Nanobody design against a DUF4242 domain-containing protein

The target is a DUF4242 domain-containing protein from Actinomycetes, possibly a single domain of it: MYVVVQHKILNPETAFPRGQALIDGTGAPDGTRVLQFYPHVDGSVVTCLWETESVADVQGFADATLGDSSVNVCYEVDAEKAFADRPSGLRPKSAPVA

The starting nanobody, numbered sequentially along its chain, is: QVQLVETGGGLVQPGGSLRLSCTASGFTETIIQERWVRQAPGKGLEWLSGIRPEDGIATYADSVKGRFTISRDNAKNTLYLQMNSLQPDDTAVYFCAAIAAPGPSLLSRLDALQYWGQGTQVTVSS

This is the structural model for those sequences.
């Protein structure tokens, strides 16, 4: 299943360094990984798309990783109505260092 | 008038248990999350646990996972924290917090505000 997380960043100085563990998957439940990462240009909000087995797995991983740095609002995606094209101007998550 | 009132703190011996309560009243906003946070003497705030009222999903910091249990009684509008196997480094003021959005929509959740109780002291000492 797919879950969107909206992060309201309360403390960017701790949220973004801690958030690297979310991007890397360090400590994630099996089958739970971030697919897309959309930070706002001012860093106040981040929206992410996750592949996972449950909303609880993403909520738990995000809350434990970010702690008091953010409010993490998770919801399940309606997979029958959703669509995704690859944006041509965004880098892949695991792009090699050139 | 929005209120969060914590009760249940006190003095307990190492290895002991306590249950904290937090009663919410006066909210016209939608509570989307509730949290327990503590502040040890001379330390910053440490997030411990959270719960979603809508579906009961509970989350925990690694430091308390397996020892603390968050729960909610929707009929009493009361949040609980069951604390077991308490150790001296659990000594802190324990706060409840509510994250409340102006409405139920997903868009309003980005405008959510955090509201705090006044805290309850927990002291773990021989």
């Amino acid at each position: 299943m797919y879950v969107v997380v909206q992060h309201k960043i309360l403390n960017p100085e701790t949220a973004f360094p801690r958030g690297q563990a979310l991007i890397d998957g360090t400590g994630a439940p099996d089958g739970t990984r971030v697919l897309q990462f959309y930070p706002h240009v001012d860093g106040s909000v981040v929206t992410c798309l996750w592949e996972t087995e449950s909303v609880a797995d993403v909520q738990g991983f995000a809350d434990a990783t970010l702690g008091d740095s953010s409010v993490n609002v998770c919801y399940e995606v309606d997979a029958e109505k959703a669509f995704a094209d690859r944006p041509s101007g965004l880098r892949p998550k695991s792009a090699p260092v050139a | 008038q929005v209120q969060l009132v914590e009760t249940g703190g006190g003095l307990v011996q190492p290895g002991g248990s306590l249950r904290l309560s937090c009663t919410a009243s006066g909210f016209t906003e939608t509570i989307i999350q509730e949290r327990w946070v503590r502040q040890a003497p001379g330390k910053g705030l440490e997030w411990l646990s959270g719960i979603r009222p809508e579906d009961g999903i509970a989350t925990y910091a690694d430091s308390v996972k397996g020892r603390f249990t968050i729960s909610r009684d929707n009929a009493k509008n009361t949040l609980y924290l069951q604390m077991n196997s308490l150790q001296p480094d659990d000594t802190a003021v324990y706060f409840c917090a509510a994250i409340a959005a102006p409405g139920p929509s997903l868009l309003s959740r980005l405008d959510a505000l955090q509201y705090w109780g006044q805290g309850t002291q927990v002291t773990v000492s021989s």

Every structure and effect on binding described here is computed, not measured in an experiment.

The first variant makes the edits R35K and L110F in the starting nanobody. R35 in CDR1 hydrogen bonds to the backbone of target S70, while L110 in CDR3 rests against target Q6 and V45 and bonds through its own backbone to target K8. The variant ranks lower. It has no reliable pose, so one can only infer that lysine reaches the target backbone less well, or that phenylalanine fits the leucine's space poorly.

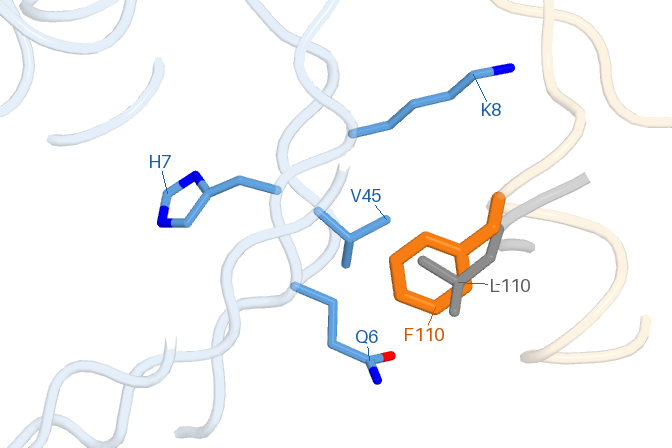
L110F, with the old side chain in gray, the new one in orange and target Q6, H7, K8 and V45 in blue. These views use one predicted model apiece and draw its polar contacts as dashes; the text follows the consensus of the predictions, so the two can differ.

Q33S shortens a CDR1 residue that hydrogen bonds to the backbone of target N72, and L106R changes a CDR3 leucine lying against target Y75. Predicted binding is greatly reduced, and the complex cannot be modelled with confidence. A charged group may be a poor substitute for leucine's nonpolar contact with the ring, though the serine could also contribute.

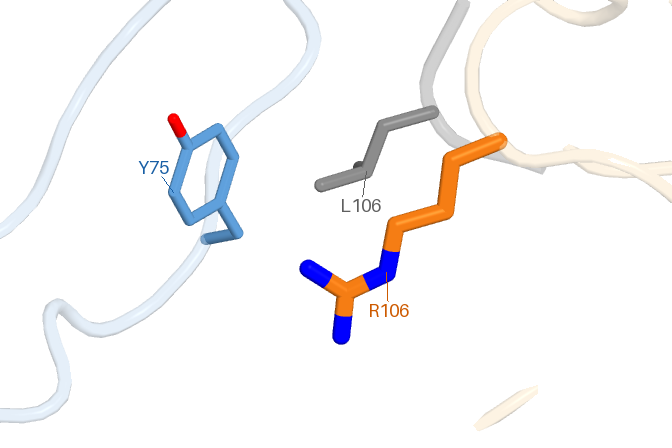
L106R beside target Y75, with the variant overlaid on the earlier design's pose.

The next variant combines R52N, L106D, R109K and L110P. R52 in CDR2 lies against target Q59 and hydrogen bonds to it and to the backbone of target C74. The three CDR3 residues together cover target Y75, V73, Q6, V45 and K8. This combination underperforms badly in silico and yields no dependable pose. Aspartate puts charge at a nonpolar contact and proline restricts the loop backbone, either of which might unseat CDR3.

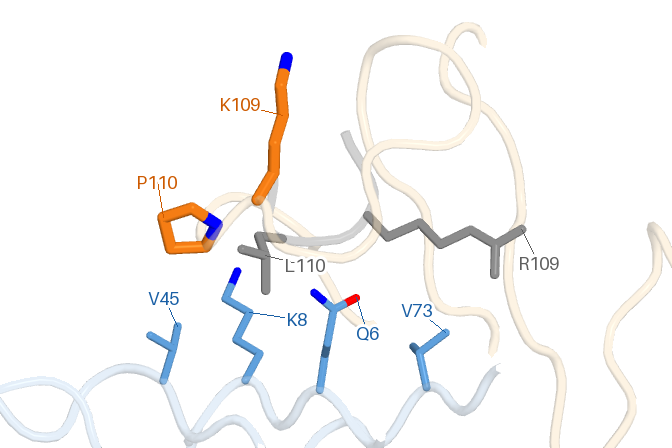
L110P and R109K near target Q6, K8, V45 and V73.

T30I, L106I and D111N come together. T30 has no stable contact with the target, L106 meets target Y75, and D111 only grazes target K8. Predicted binding is essentially unchanged, so the starting design remains the current lead. I106 still meets Y75, N111 still grazes K8, and I30 finds no partner. Exchanging one aliphatic side chain for another at 106 appears to preserve the contact that matters there.

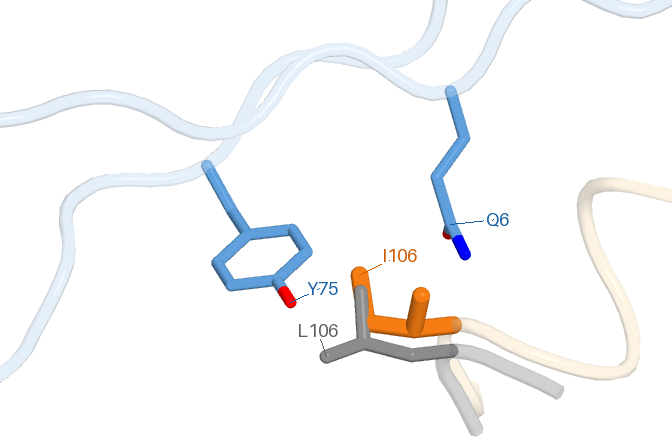
L106I with target Q6 and Y75.

L106I is then paired with R35H, changing both the leucine on target Y75 and the arginine bonded to the backbone of target S70. The pair ranks far lower, with no trustworthy placement on the target. Since L106I is tolerated in the previous variant, suspicion falls on R35H. Histidine is shorter than arginine and may not span the distance to that backbone.

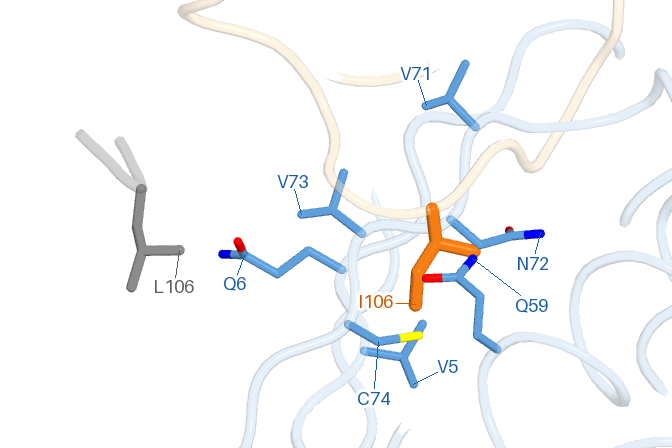
L106I overlaid on the earlier design's pose, with target residues including Q6, V71, N72, V73 and C74.

Another variant carries I32L, Q33S, T59R and L106S. I32 brushes target V73, Q33 bonds to the backbone of target N72, and L106 contacts target Y75. Binder T59 sits against Q59, G60 and D63 of a target helix and hydrogen bonds to D63. Predicted binding falls sharply, and no clear pose emerges. Arginine may be too long for such a close approach to the helix, and serine offers Y75 little nonpolar surface.

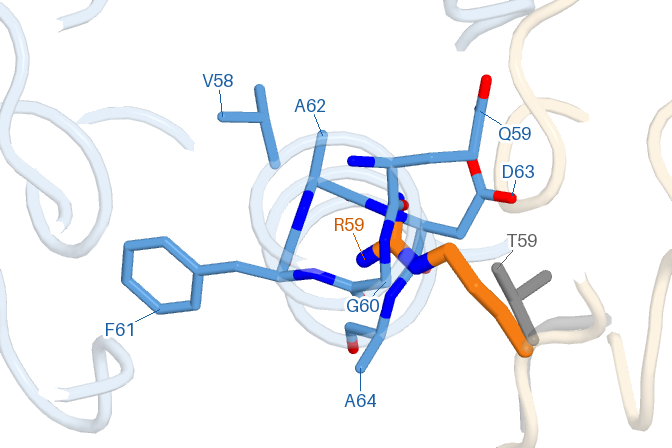
T59R overlaid on the earlier design's pose, beside target Q59, G60, D63 and their neighbours.

R52W and L110W place tryptophan at two sites, one where arginine bonds to target Q59 and C74 and one where leucine lies on target Q6 and V45. The variant falls far below the current lead. Its binding geometry is unresolved, but a large, rigid indole could crowd either site, and at 52 it cannot reproduce arginine's spread of hydrogen bond donors.

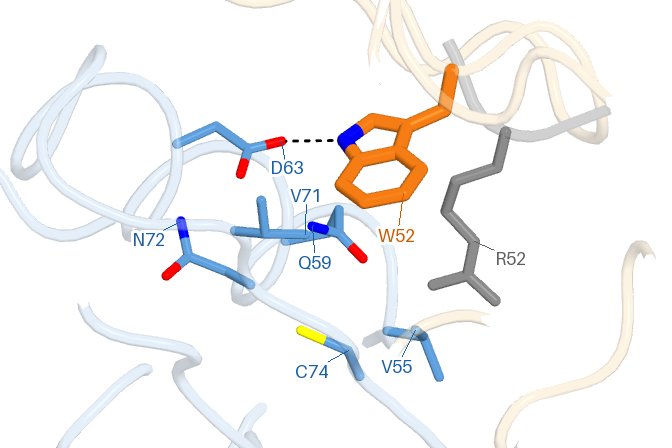
R52W among target V55, Q59, D63, V71, N72 and C74.

I57V, I99Y, L110F and D111E are made together. I57 in CDR2 touches target V55, A56 and Q59. In CDR3, I99 meets target V71, L110 meets target Q6 and V45, and D111 skims target K8. Predicted binding is much reduced, and the new contacts cannot be assigned. The two aromatic rings are plausible causes, as each adds bulk where an aliphatic side chain already touches the target.

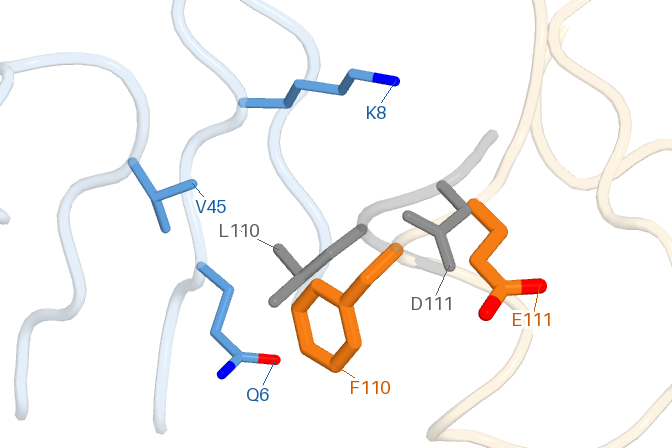
L110F and D111E near target Q6, K8 and V45.

The following variant has R35G, I57L and D111Y. These alter the arginine bonded to target S70, the isoleucine on target V55, A56 and Q59, and the aspartate at the edge of target K8. It ranks much lower and lacks a credible pose. Glycine has no side chain to make the S70 bond, an explanation that agrees with the lysine and histidine variants, although none changes position 35 alone.

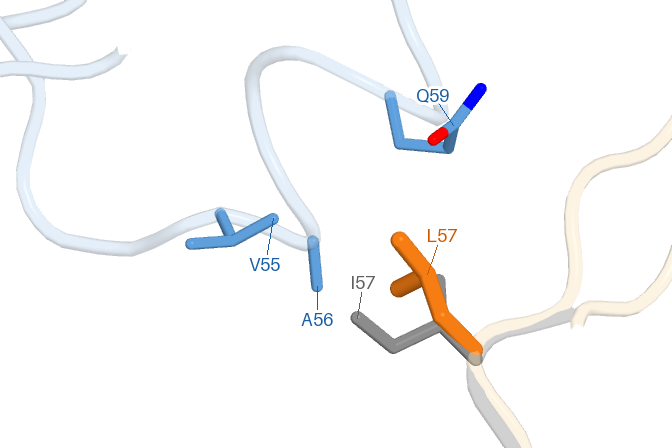
I57L overlaid on the earlier design's pose, with target V55, A56 and Q59.

I57T is tried with L106I. The first puts a smaller, polar residue where isoleucine touches target V55, A56 and Q59, and the second reshapes the contact with target Y75. This variant outperforms the starting design in silico and becomes the current lead, carrying both edits forward.

The pose shifts. T57 has no lasting contact, while I106 reaches target V73 as well as Y75. R52 trades its hydrogen bond to target Q59 for a salt bridge with target D63 and a bond to the backbone of target N72, and binder T59 gains target A64. Q33 loses its bond to N72, and framework residue W47 loses contact with D63. The gain may come from this overall reseating more than from any single contact.

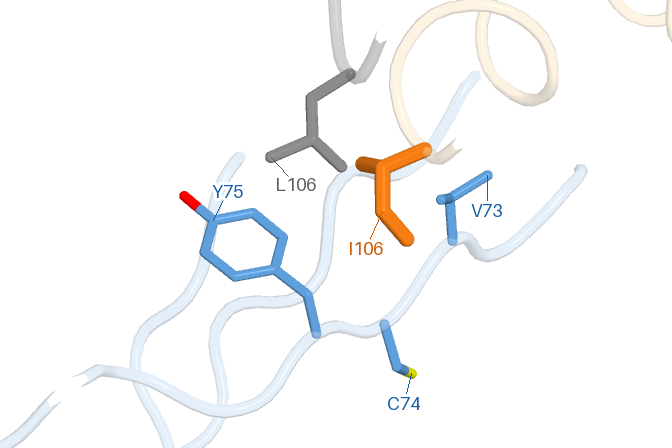
L106I with target V73, C74 and Y75.

I32F, R52Y and L113K are made on this new background. I32 only brushes target V71, as L113 does target K8, while R52 engages target Q59, D63 and N72. The variant ranks about level with the current lead and is not kept. F32 now lies against V71 and V73, and Y52 hydrogen bonds to Q59 and D63. However, the salt bridge and the N72 bond are gone, K113 has no stable partner, and binder T59 leaves target A64. Gains and losses may roughly cancel.

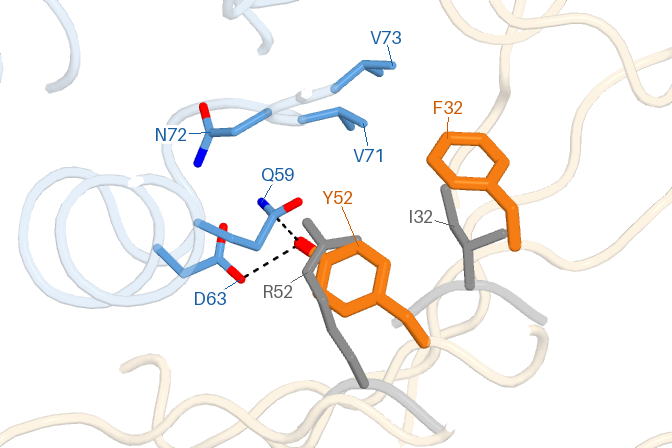
R52Y and I32F with target Q59, D63, V71, N72 and V73.

I32F and R52Y appear again, this time with D55T and A112P. I32 and R52 start from the same contacts as before, D55 has no regular target contact, and the backbone of A112 hydrogen bonds to target K8. Predicted binding is improved, and all four edits enter the current lead.

F32 rests on target V71, Y52 both touches and hydrogen bonds to target Q59 and D63, and P112 lies against target K8 and V71 in place of the backbone bond. W47 regains D63, and binder T59 recovers its Q59 contact and D63 bond while giving up target A64. L110 loses a contact with target V73. The comparison with the previous variant points to A112P, D55T or the retention of L113. Proline is an attractive explanation because it adds nonpolar contact and may stiffen CDR3, but its effect is not isolated.

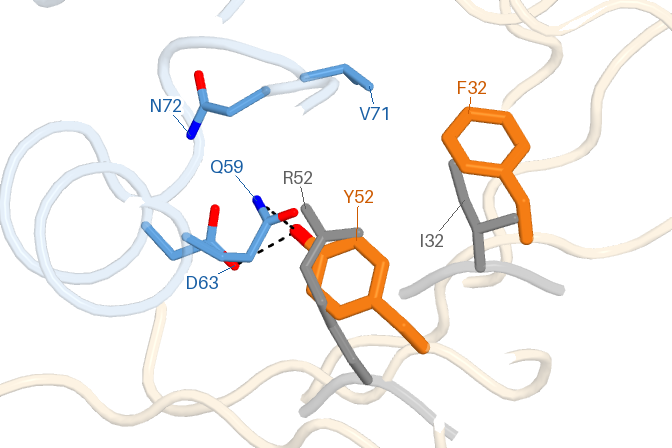
R52Y and I32F with target Q59, D63, V71 and N72.

R35W, T59R and L110Q change the residues that respectively bond to target S70, sit on the target helix at Q59, G60 and D63, and touch target Q6. The result is a steep drop in rank, with no reliable model of the complex. Arginine at 59 might be expected to pair with D63, yet both variants containing it fare poorly, perhaps because size matters more than charge there. Loss of R35 could equally account for the drop.

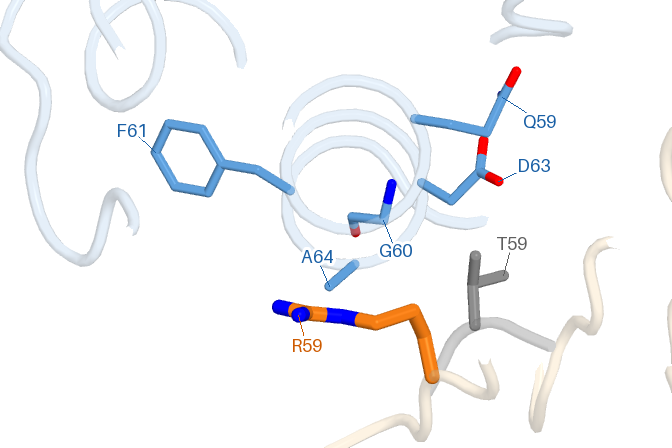
T59R beside target Q59, G60, F61, D63 and A64.

Y52N and L110W replace the tyrosine bonded to target Q59 and D63 and the leucine against target Q6. The variant strongly underperforms the current lead in silico, and its pose is uncertain. Asparagine is probably too short to bridge both helix residues, and tryptophan may be too bulky at 110. The two effects cannot be separated.

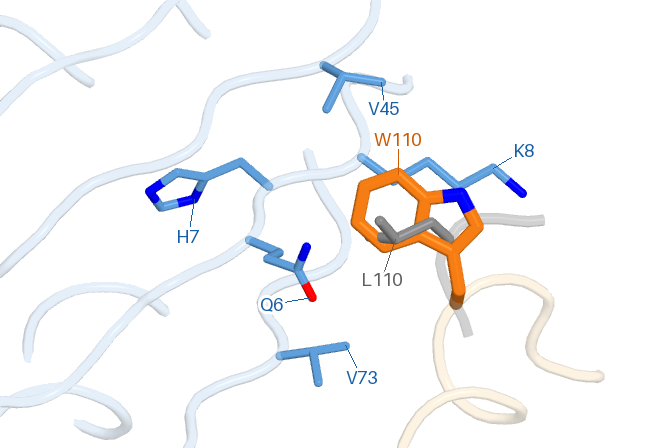
L110W near target Q6, H7, K8, V45 and V73.

T55D and T57I restore two starting residues at positions now without stable contacts, and R109W replaces an arginine lying on target V73. Predicted binding is greatly reduced, although a pose is still obtained. I57 touches target A56 and Q59 again, W109 stays on V73, and F32 also reaches V73. Meanwhile I106 loses V73 and P112 loses target V71. Tryptophan may displace its CDR3 neighbours, but these modest changes do not readily explain so large a fall.

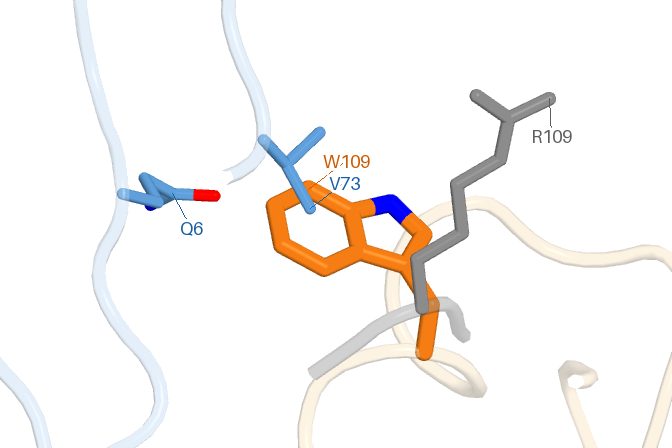
R109W with target Q6 and V73.

T59N, I106Y, R109H and L110I act on both the helix and the strands of the target. Binder T59 contacts target Q59, G60 and D63, I106 spans target V73 and Y75, R109 meets V73, and L110 meets target Q6. The variant ranks far lower. N59 keeps the D63 hydrogen bond but otherwise rests only on G60, Y106 has no consistent contact, and I110 merely grazes target K8. Y52 also lies less closely against D63. H109 keeps V73 and adds a bond to Q6, and F32 gains V73, but these apparently cannot offset the loss of close fit elsewhere.

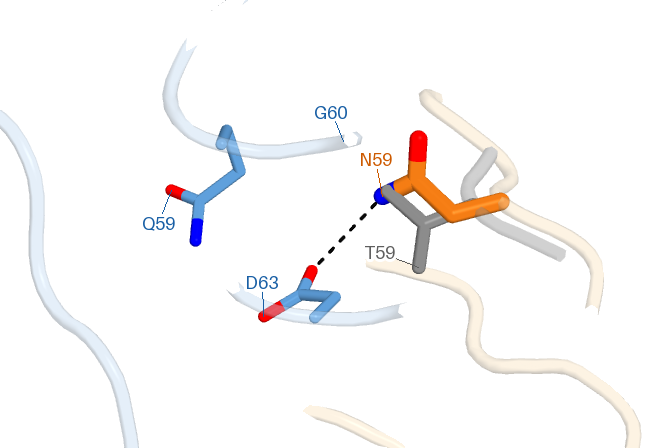
T59N with target Q59, G60 and D63.

T30I, P53L and Q114I introduce an aliphatic side chain in each CDR. T30 and P53 have no sustained target contact, and Q114 only skims target L10. The variant ranks higher and becomes the current lead with all three edits. I30 and L53 still have no stable partner, while I114 settles against L10. This nonpolar pairing is the likeliest source of the gain, though indirect effects of the other edits on loop shape remain possible.

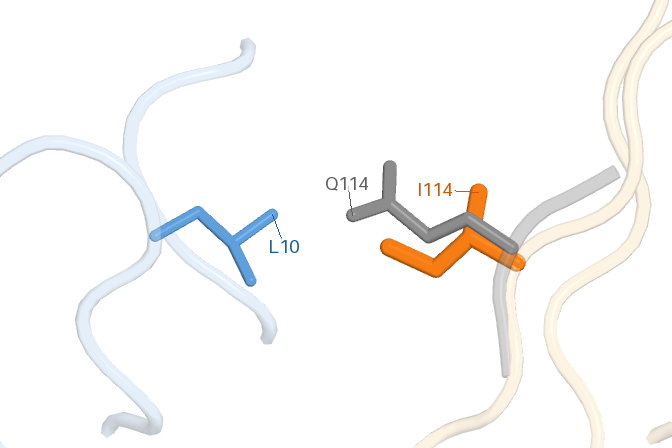
Q114I beside target L10.

That variant is the best overall. It carries T30I, I32F, R52Y, P53L, D55T, I57T, L106I, A112P and Q114I, ranks far above the start, and has a moderately confident predicted interface. Its sequence is: QVQLVETGGGLVQPGGSLRLSCTASGFTEIIFQERWVRQAPGKGLEWLSGIYLETGTATYADSVKGRFTISRDNAKNTLYLQMNSLQPDDTAVYFCAAIAAPGPSILSRLDPLIYWGQGTQVTVSS

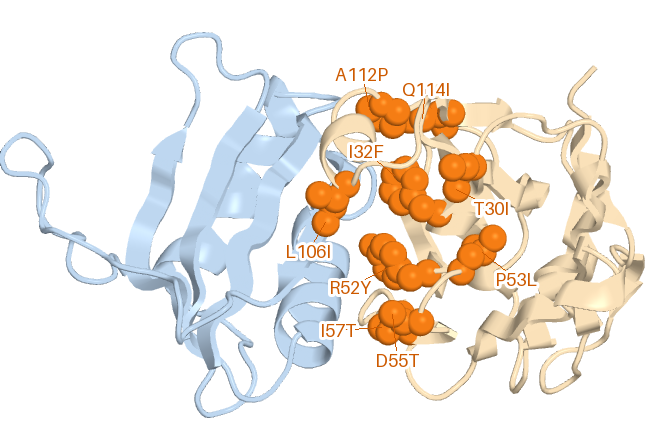
The whole final complex, with the target in pale blue, the binder in pale orange and side chains that differ from the start as orange spheres.

The predictions favor a binder that makes hydrogen bonds to the target helix and mostly nonpolar contacts with the strands. At the helix, they favor tyrosine at 52 to reach target Q59 and D63, with arginine a workable alternative, and a small threonine at 59 to fit against target G60 while bonding to D63. Framework W47, which is never edited, covers target D63, A64, G67 and D68. Along the strands, the favored set is a long hydrogen bond donor, R35, for the backbone of target S70, F32 and I99 on target V71, I106 on target V73 and Y75, R109 along V73, and L110 on target Q6. P112 on target K8 and I114 on the nearby target loop residue L10 extend this surface, while position 57 need not make contact.

The predictions argue against replacing R35, R109 or L110, even with similar residues. They also disfavor asparagine or tryptophan at 52, arginine or asparagine at 59, tyrosine at 99, and charged, small polar or aromatic side chains at 106. Every variant combines several edits, so these preferences are inferences, best supported where different replacements at one position point the same way.